# Shaping a minibinder against cystatin-B

A phenylalanine sits among prolines in a loop near the N-terminus of cystatin-B, a cysteine protease inhibitor, here from the perch family (Percidae). Its ring belongs to the site faced by a helical minibinder of 87 residues. Every structure and binding outcome below came from computation, with nothing measured in the lab.

Target: MATKLPKAPERPEFSMPGGQSKVMAATKEIQKICDQVKGQVEVKTKKKYVKFTAVNYTSQSTNPPKLRIKVHTGGEHYIHLMVSQTLRNGKEEIELLGQQENRTKDDILV

Starting binder: QEYLKDFARYYAQDFALAFNGAIDYLEEPEPDFEKQMNGVINILKLFPQLKEILKEVKKYSKPKNKKKIIELFKKYRDDFIEYIKSQ

Co-folded model of the target and the binder:
């Protein structure tokens, strides 16, 4: 039947400008970022989200660094957010760069 | 495409994310095109199953081909995404 293949190496071999990390489980810090931009997202999508729960994310080693975050908005509904992290006046600032509505649980963070 | 059937089982998500990141970077205002292309080429060289992709990427590896290479990266990204969805 299937031929056994070697296990895939970890993604450190994909080192290039703008490279995205492996998908990682959301942390409390990622949820705080989502909460910070939730209002802006609601304005852009013209929706009010009762549930706005970060599920997982990737990071990009760009300048400034970017995050792509999967957010569960209830039921079978997900959105993806893209944010940047910028240092301004010695403080880290988060900017909403965009969002993709109508995502599924399994859609790739692209 | 034939190369995806044997390869994608282990690396499809990694490459979808890699090409998406490359596209994103090349669309920034002043990307270092040559550094990005060298990085992509170095990764593709590690996978003999991707030799046709490598050949095509090398063909358009000069800065004047930035628009074409972004089109190709989008195509490759989407091929890997489609494979993942078909599983």
């Amino acid at each position: 039947m299937a031929t056994k293949l070697p296990k895939a190496p970890e993604r450190p071999e994909f080192s290039m400008p703008g490279g995205q990390s492996k998908v990682m489980a959301a942390t409390k810090e990622i949820q705080k970022i989502c909460d910070q931009v939730k209002g802006q997202v609601e304005v852009k999508t013209k929706k009010k989200y009762v549930k706005f729960t970060a599920v997982n994310y990737t990071s990009q080693s760009t300048n400034p660094p970017k995050l792509r975050i999967k957010v569960h908005t209830g039921g079978e509904h997900y959105i993806h957010l893209m944010v940047s992290q910028t240092l301004r006046n010695g403080k880290e600032e988060i900017e909403l760069l965009g969002q993709q509505e109508n995502r599924t649980k399994d859609d790739i963070l692209v | 495409q034939e190369y995806l059937k044997d390869f994608a089982r282990y690396y499809a998500q990694d490459f979808a994310l890699a090409f998406n990141g490359a596209i994103d970077y090349l669309e920034e205002p002043e990307p270092d095109f040559e550094k990005q292309m060298n990085g992509v080429i170095n990764i593709l060289k590690l996978f003999p199953q991707l030799k046709e992709i490598l050949k095509e990427v090398k063909k358009y590896s000069k800065p004047k081909n930035k628009k074409k290479i972004i089109e190709l990266f989008k195509k490759y990204r989407d091929d890997f995404i489609e494979y993942i969805k078909s599983q």

The target offered a loop running from R11 to V23, a strand surface bearing T58, Q60, K66 and R68, and a greasy tail of I108, L109 and V110. The binder met these mainly with helix 1, helped by helices 2 and 4. Each mutant was built from the current lead and compared with it.

## Y10I and K85T

Binder Y10, in helix 1, grazed target A8, while K85, in helix 4, brushed target D107. The mutant replacing both was predicted to bind much more weakly, and no reliable pose emerged. Such light contacts hardly explain the loss. Isoleucine and threonine both branch at the beta carbon, which can strain a helix, but neither could be singled out.

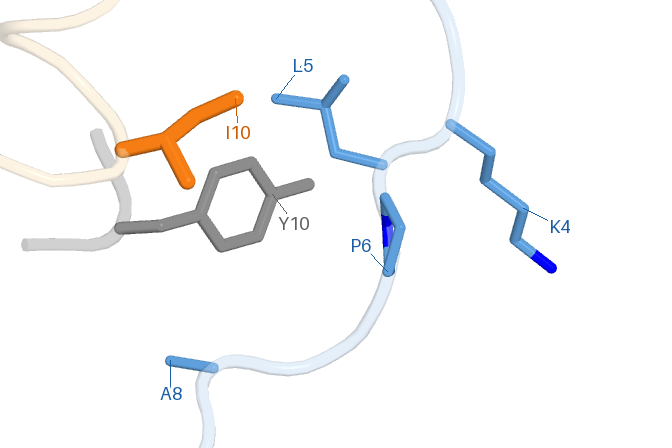
Y10I laid onto the earlier pose near target K4, L5, P6 and A8, with the old side chain gray, the new one orange and target residues blue. In every panel, a dashed line is a polar contact in that particular model; a bond that most other predictions lack is treated as absent in the text.

## Y25L

Binder Y25, in helix 1, rested on target P17 and G18. With leucine there, predicted binding was far weaker, and the complex could not be modelled with confidence. A flat ring can cover proline and the exposed backbone of glycine, a fit that the shorter leucine probably could not reproduce.

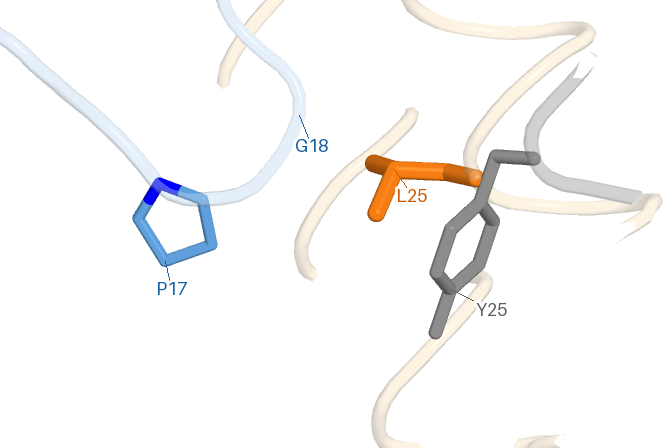
Y25L beside target P17 and G18.

## Y10N

Binder Y10, with its faint touch on target A8, was next changed to asparagine alone. Predicted binding stayed about the same, and the starting design remained the lead. The asparagine just reached target R11. The ring therefore seemed dispensable, suggesting that the earlier loss came from isoleucine in particular, from K85T, or from the pair.

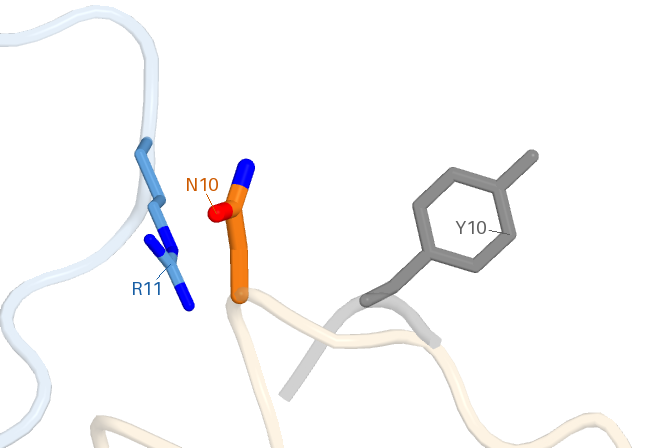
Y10N near target R11, with the old binder laid onto the new pose.

## Q36Y

In helix 2, binder Q36 lay against target P17 and hydrogen bonded to its backbone. Tyrosine made little difference to predicted binding and was not kept. It preserved the hydrogen bond and added packing on target M16, while binder F47 reached target P9. However, binder K35 left target P17 and binder I84 left target I108, so gains and losses may have cancelled.

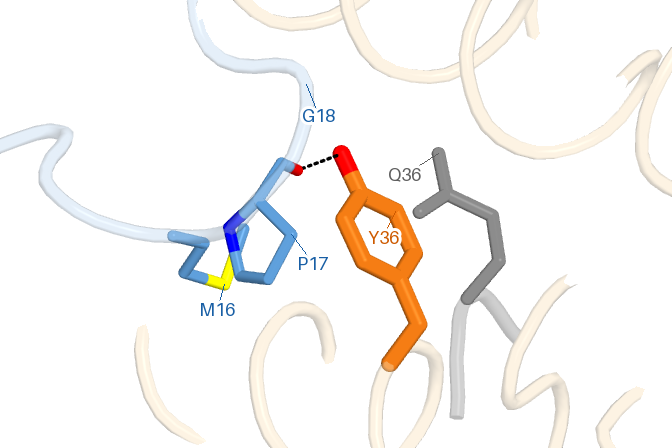
Q36Y with target M16, P17 and G18.

## L17Q and G21T

Both positions lay in binder helix 1, where L17 leaned on target Q20 and I108, and G21 skimmed target G18, Q20 and Q60. This mutant was predicted to bind far more weakly and had no dependable pose. Glutamine put a polar group on a greasy contact, and threonine added bulk where the helix passed close to the target. Either could have been responsible.

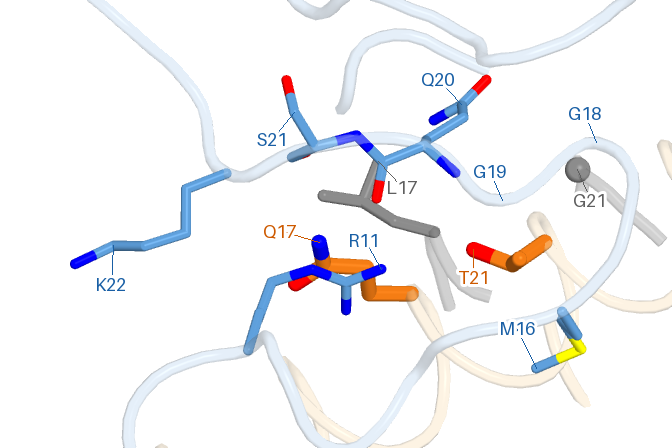
L17Q and G21T laid onto the earlier pose among target R11, M16 and G18 through K22.

## A18F, E28M and Q36F

Binder A18, in helix 1, touched target F14, and the loop residue E28 grazed target T62 and K66. Q36 held target P17 through packing and a backbone hydrogen bond. The triple mutant was predicted to bind much more tightly and became the current lead.

Binder F18 now packed on target M16, M28 on T62, and F36 on M16, P17 and G18. The backbone of binder G21 gained a hydrogen bond to target Q20. In exchange, binder D24 lost its hydrogen bond to target Q60, and Y25 and K35 lost their packing on target P17. Burying more nonpolar surface around the target's methionine plausibly outweighed those losses, though no single mutation could take the credit.

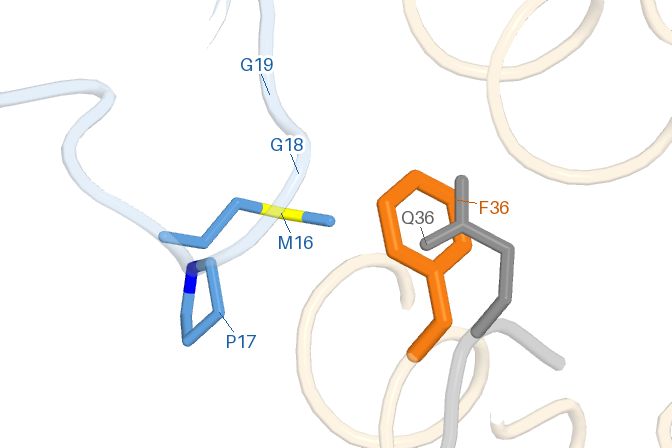
Q36F against target M16, P17, G18 and G19.

## E2W, F15T and I81P

In binder helix 1, E2 had no lasting target contact and F15 packed on target F14. I81, in helix 4, lightly touched target V110. Predicted binding fell sharply with the three mutations, leaving no trustworthy pose. Proline may have disrupted helix 4, and threonine may have covered target F14 poorly, but their effects could not be separated from that of the tryptophan.

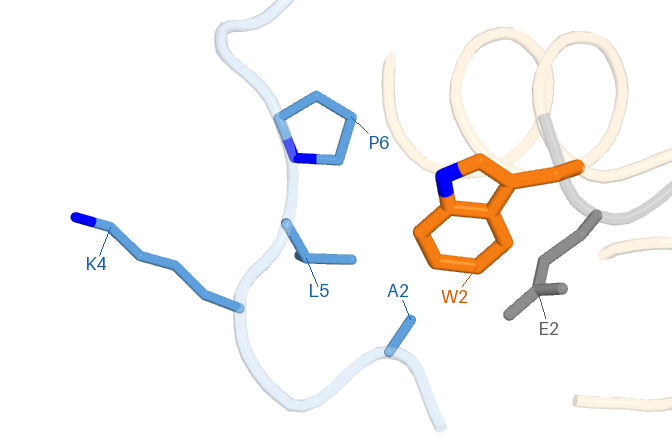
E2W near target A2, K4, L5 and P6.

## F15I

Binder F15, which lay against target F14, was then changed by itself to isoleucine. The mutant was predicted to bind far more tightly and took over as lead. I15 still packed on target F14. Binder Y11 now joined it there and hydrogen bonded to the backbone of target P12, while binder I43 picked up target M16. A smaller side chain that stayed hydrophobic may have let the target loop settle closer to its neighbors.

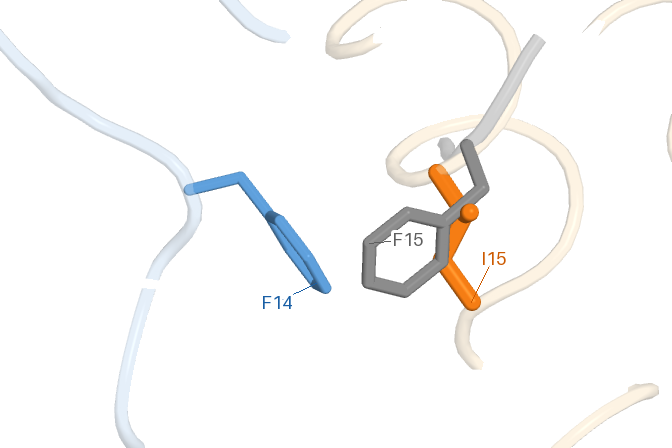
F15I beside target F14.

## D24A and L50I

Binder D24, in helix 1, formed salt bridges with target K66 and R68, and the loop residue L50 touched target F14. Together these mutations were predicted to weaken binding greatly, and the pose became uncertain. Alanine cannot pair with positive charges, making it the likelier cause, although isoleucine could also have disturbed the packing around target F14.

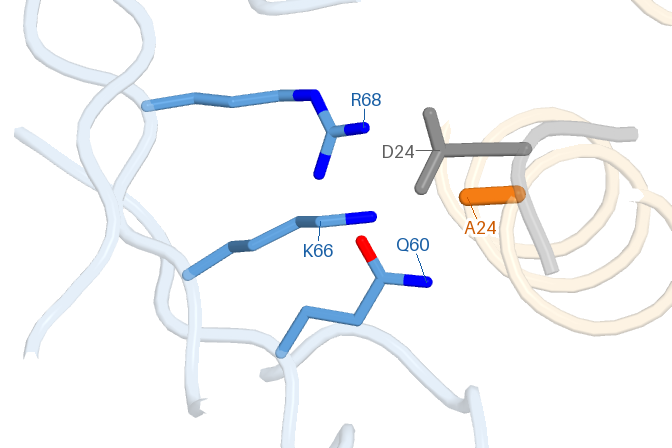
D24A facing target Q60, K66 and R68.

## E52D

Binder E52, in helix 3, made no persistent contact with the target. Shortening it left predicted binding essentially unchanged, and the lead stood. Aspartate made no steady contact either, as might be expected when the same charge is kept away from the interface.

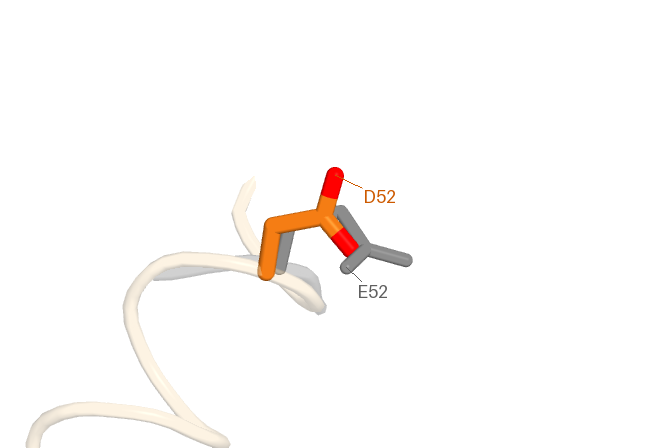
E52D, with no target residue close enough to draw.

## L17I and I84V

In the current lead, binder L17 nestled against target Q20, K22, T58 and I108, while I84, in helix 4, only brushed I108. The mutant was predicted to bind about as tightly as the lead and was not adopted. I17 kept target Q20 and I108 but gave up K22 and T58. Binder V84 packed on target I108, and I81 on V110, so closer contact with the tail may have compensated.

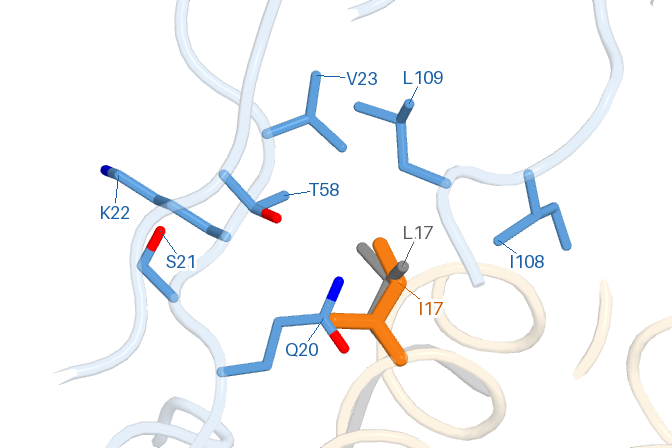
L17I among target Q20 through V23, T58, I108 and L109.

## D24S and R77E

Binder D24 paired with target K66 and R68, and R77, in helix 4, grazed target V110. Much weaker binding was predicted for this mutant, with no convincing pose. Serine, like alanine, lacks the negative charge, so both results pointed toward the salt bridges. Neither isolated D24, however, and reversing the charge at binder position 77 could have hurt too.

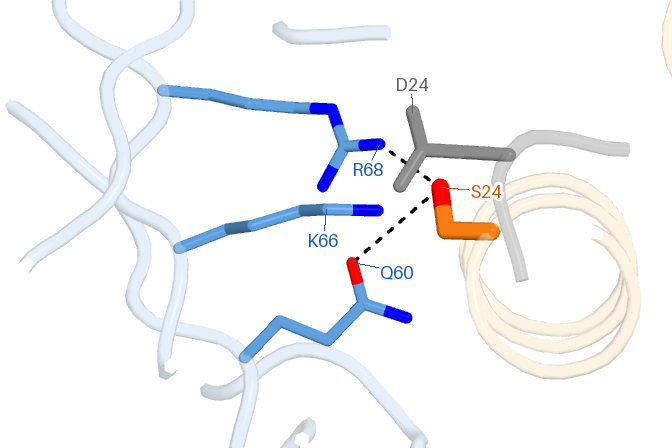
D24S opposite target Q60, K66 and R68.

## L17F and F18Y

Binder L17 sat among target Q20, K22, T58 and I108, and its neighbor F18 now covered both F14 and M16 of the target. Enlarging the two gave a steep drop in predicted binding and no settled pose. A ring may have been too bulky at position 17, or the tyrosine hydroxyl may have been buried without a partner.

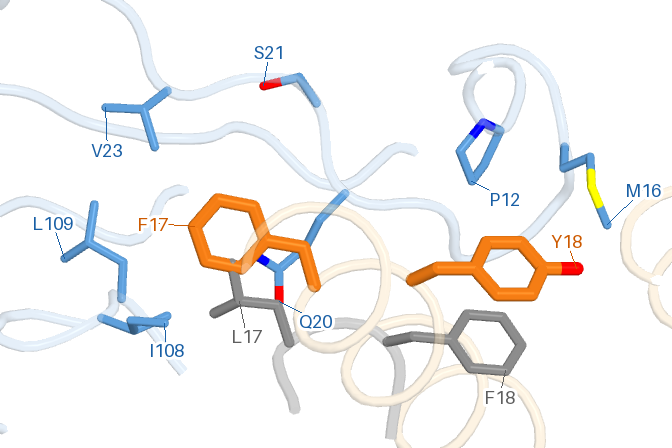
L17F and F18Y near target P12, M16, Q20, S21, V23, I108 and L109.

## L17D

This time binder L17, still against target Q20, K22, T58 and I108, was changed alone. The aspartate mutant was predicted to bind much more weakly and could not be placed reliably. Despite the nearby lysine, the spot appeared to need nonpolar packing, and burying a charge is costly. That reading also fitted the tolerated isoleucine and the loss seen in the glutamine mutant.

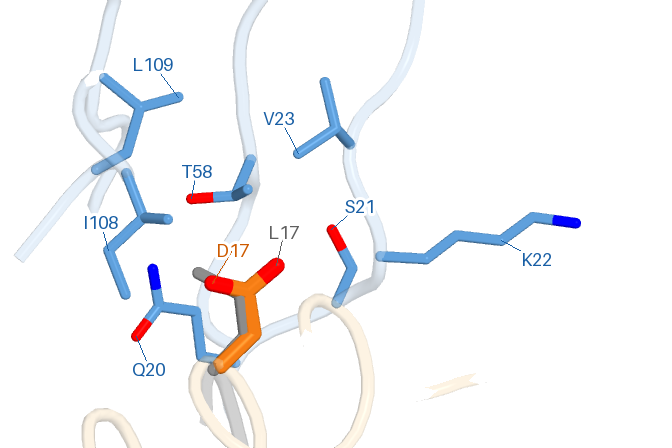
L17D laid onto the earlier pose among target Q20 through V23, T58, I108 and L109.

## A8M and Q13E

In binder helix 1, A8 had no regular target contact, while Q13 brushed target V23 and I108. The pair was predicted to bind more tightly, and this mutant became the lead. E13 packed on target I108, whereas M8 still made no steady contact. The firmer packing may have helped, but no new salt bridge appeared, and the contacts did not establish which mutation mattered.

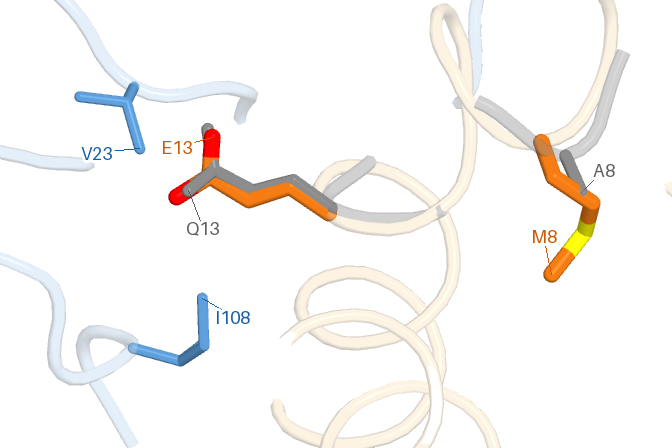
Q13E and A8M, shown with target V23 and I108.

## F18Y and G21Y

Binder F18 packed on target F14 and M16, and the backbone of G21 hydrogen bonded to target Q20 and Q60. With tyrosine at both positions, predicted binding was far weaker and no credible pose remained. A large ring replacing glycine could have pushed the helix away from those glutamines. Yet F18Y had also appeared in an earlier weakened mutant, so its hydroxyl remained a suspect.

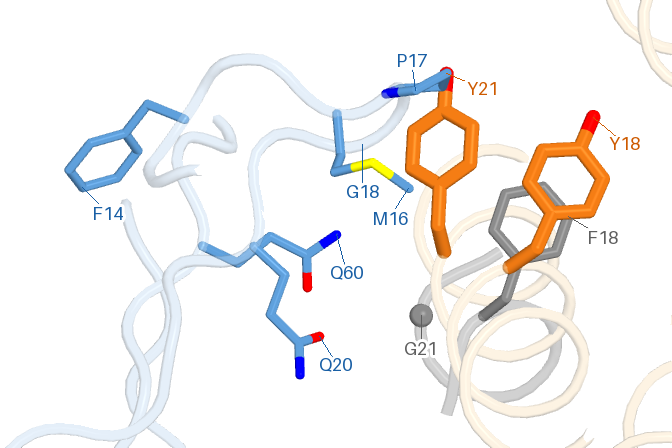
G21Y and F18Y near target F14, M16, P17, G18, Q20 and Q60.

## What the predictions favored

The best design carried A8M, Q13E, F15I, A18F, E28M and Q36F. It had a confidently modelled interface and was predicted to bind much more tightly than the starting binder.

Final binder: QEYLKDFMRYYAEDIALFFNGAIDYLEMPEPDFEKFMNGVINILKLFPQLKEILKEVKKYSKPKNKKKIIELFKKYRDDFIEYIKSQ

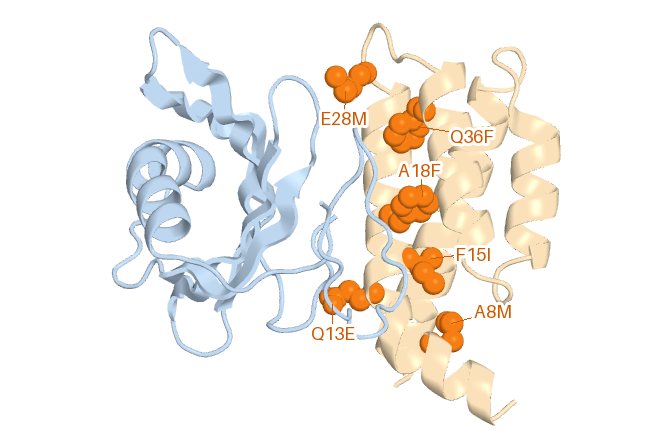
The final complex, with the target pale blue, the binder pale orange and side chains that differ from the start as orange spheres.

The predictions favored a hydrophobic cradle for target F14 and M16. Binder Y11, I15, F47 and L50 surrounded F14, F36 and V40 covered M16, and F18 and I43 touched both. Fit seemed to matter more than size, since isoleucine outperformed phenylalanine at position 15, while leucine could not replace the Y25 ring that lay on target G18.

Along helix 1, the models preferred leucine or isoleucine at 17, against target Q20 and I108, and glycine at 21, whose backbone bonded to target Q20 and Q60. Binder N20 also bonded to Q20, and an acidic residue at 24 suited target K66 and R68. At the edges, binder M28 covered target T62, while E13, I81 and I84 packed on target I108.

The clearest things to avoid were aspartate at binder position 17 and leucine at 25. With less certainty, because they were only tried in combination, the predictions also argued against glutamine or a ring at 17, a hydroxyl at 15 or 18, added bulk at 21, losing the charge at 24, and proline in helix 4.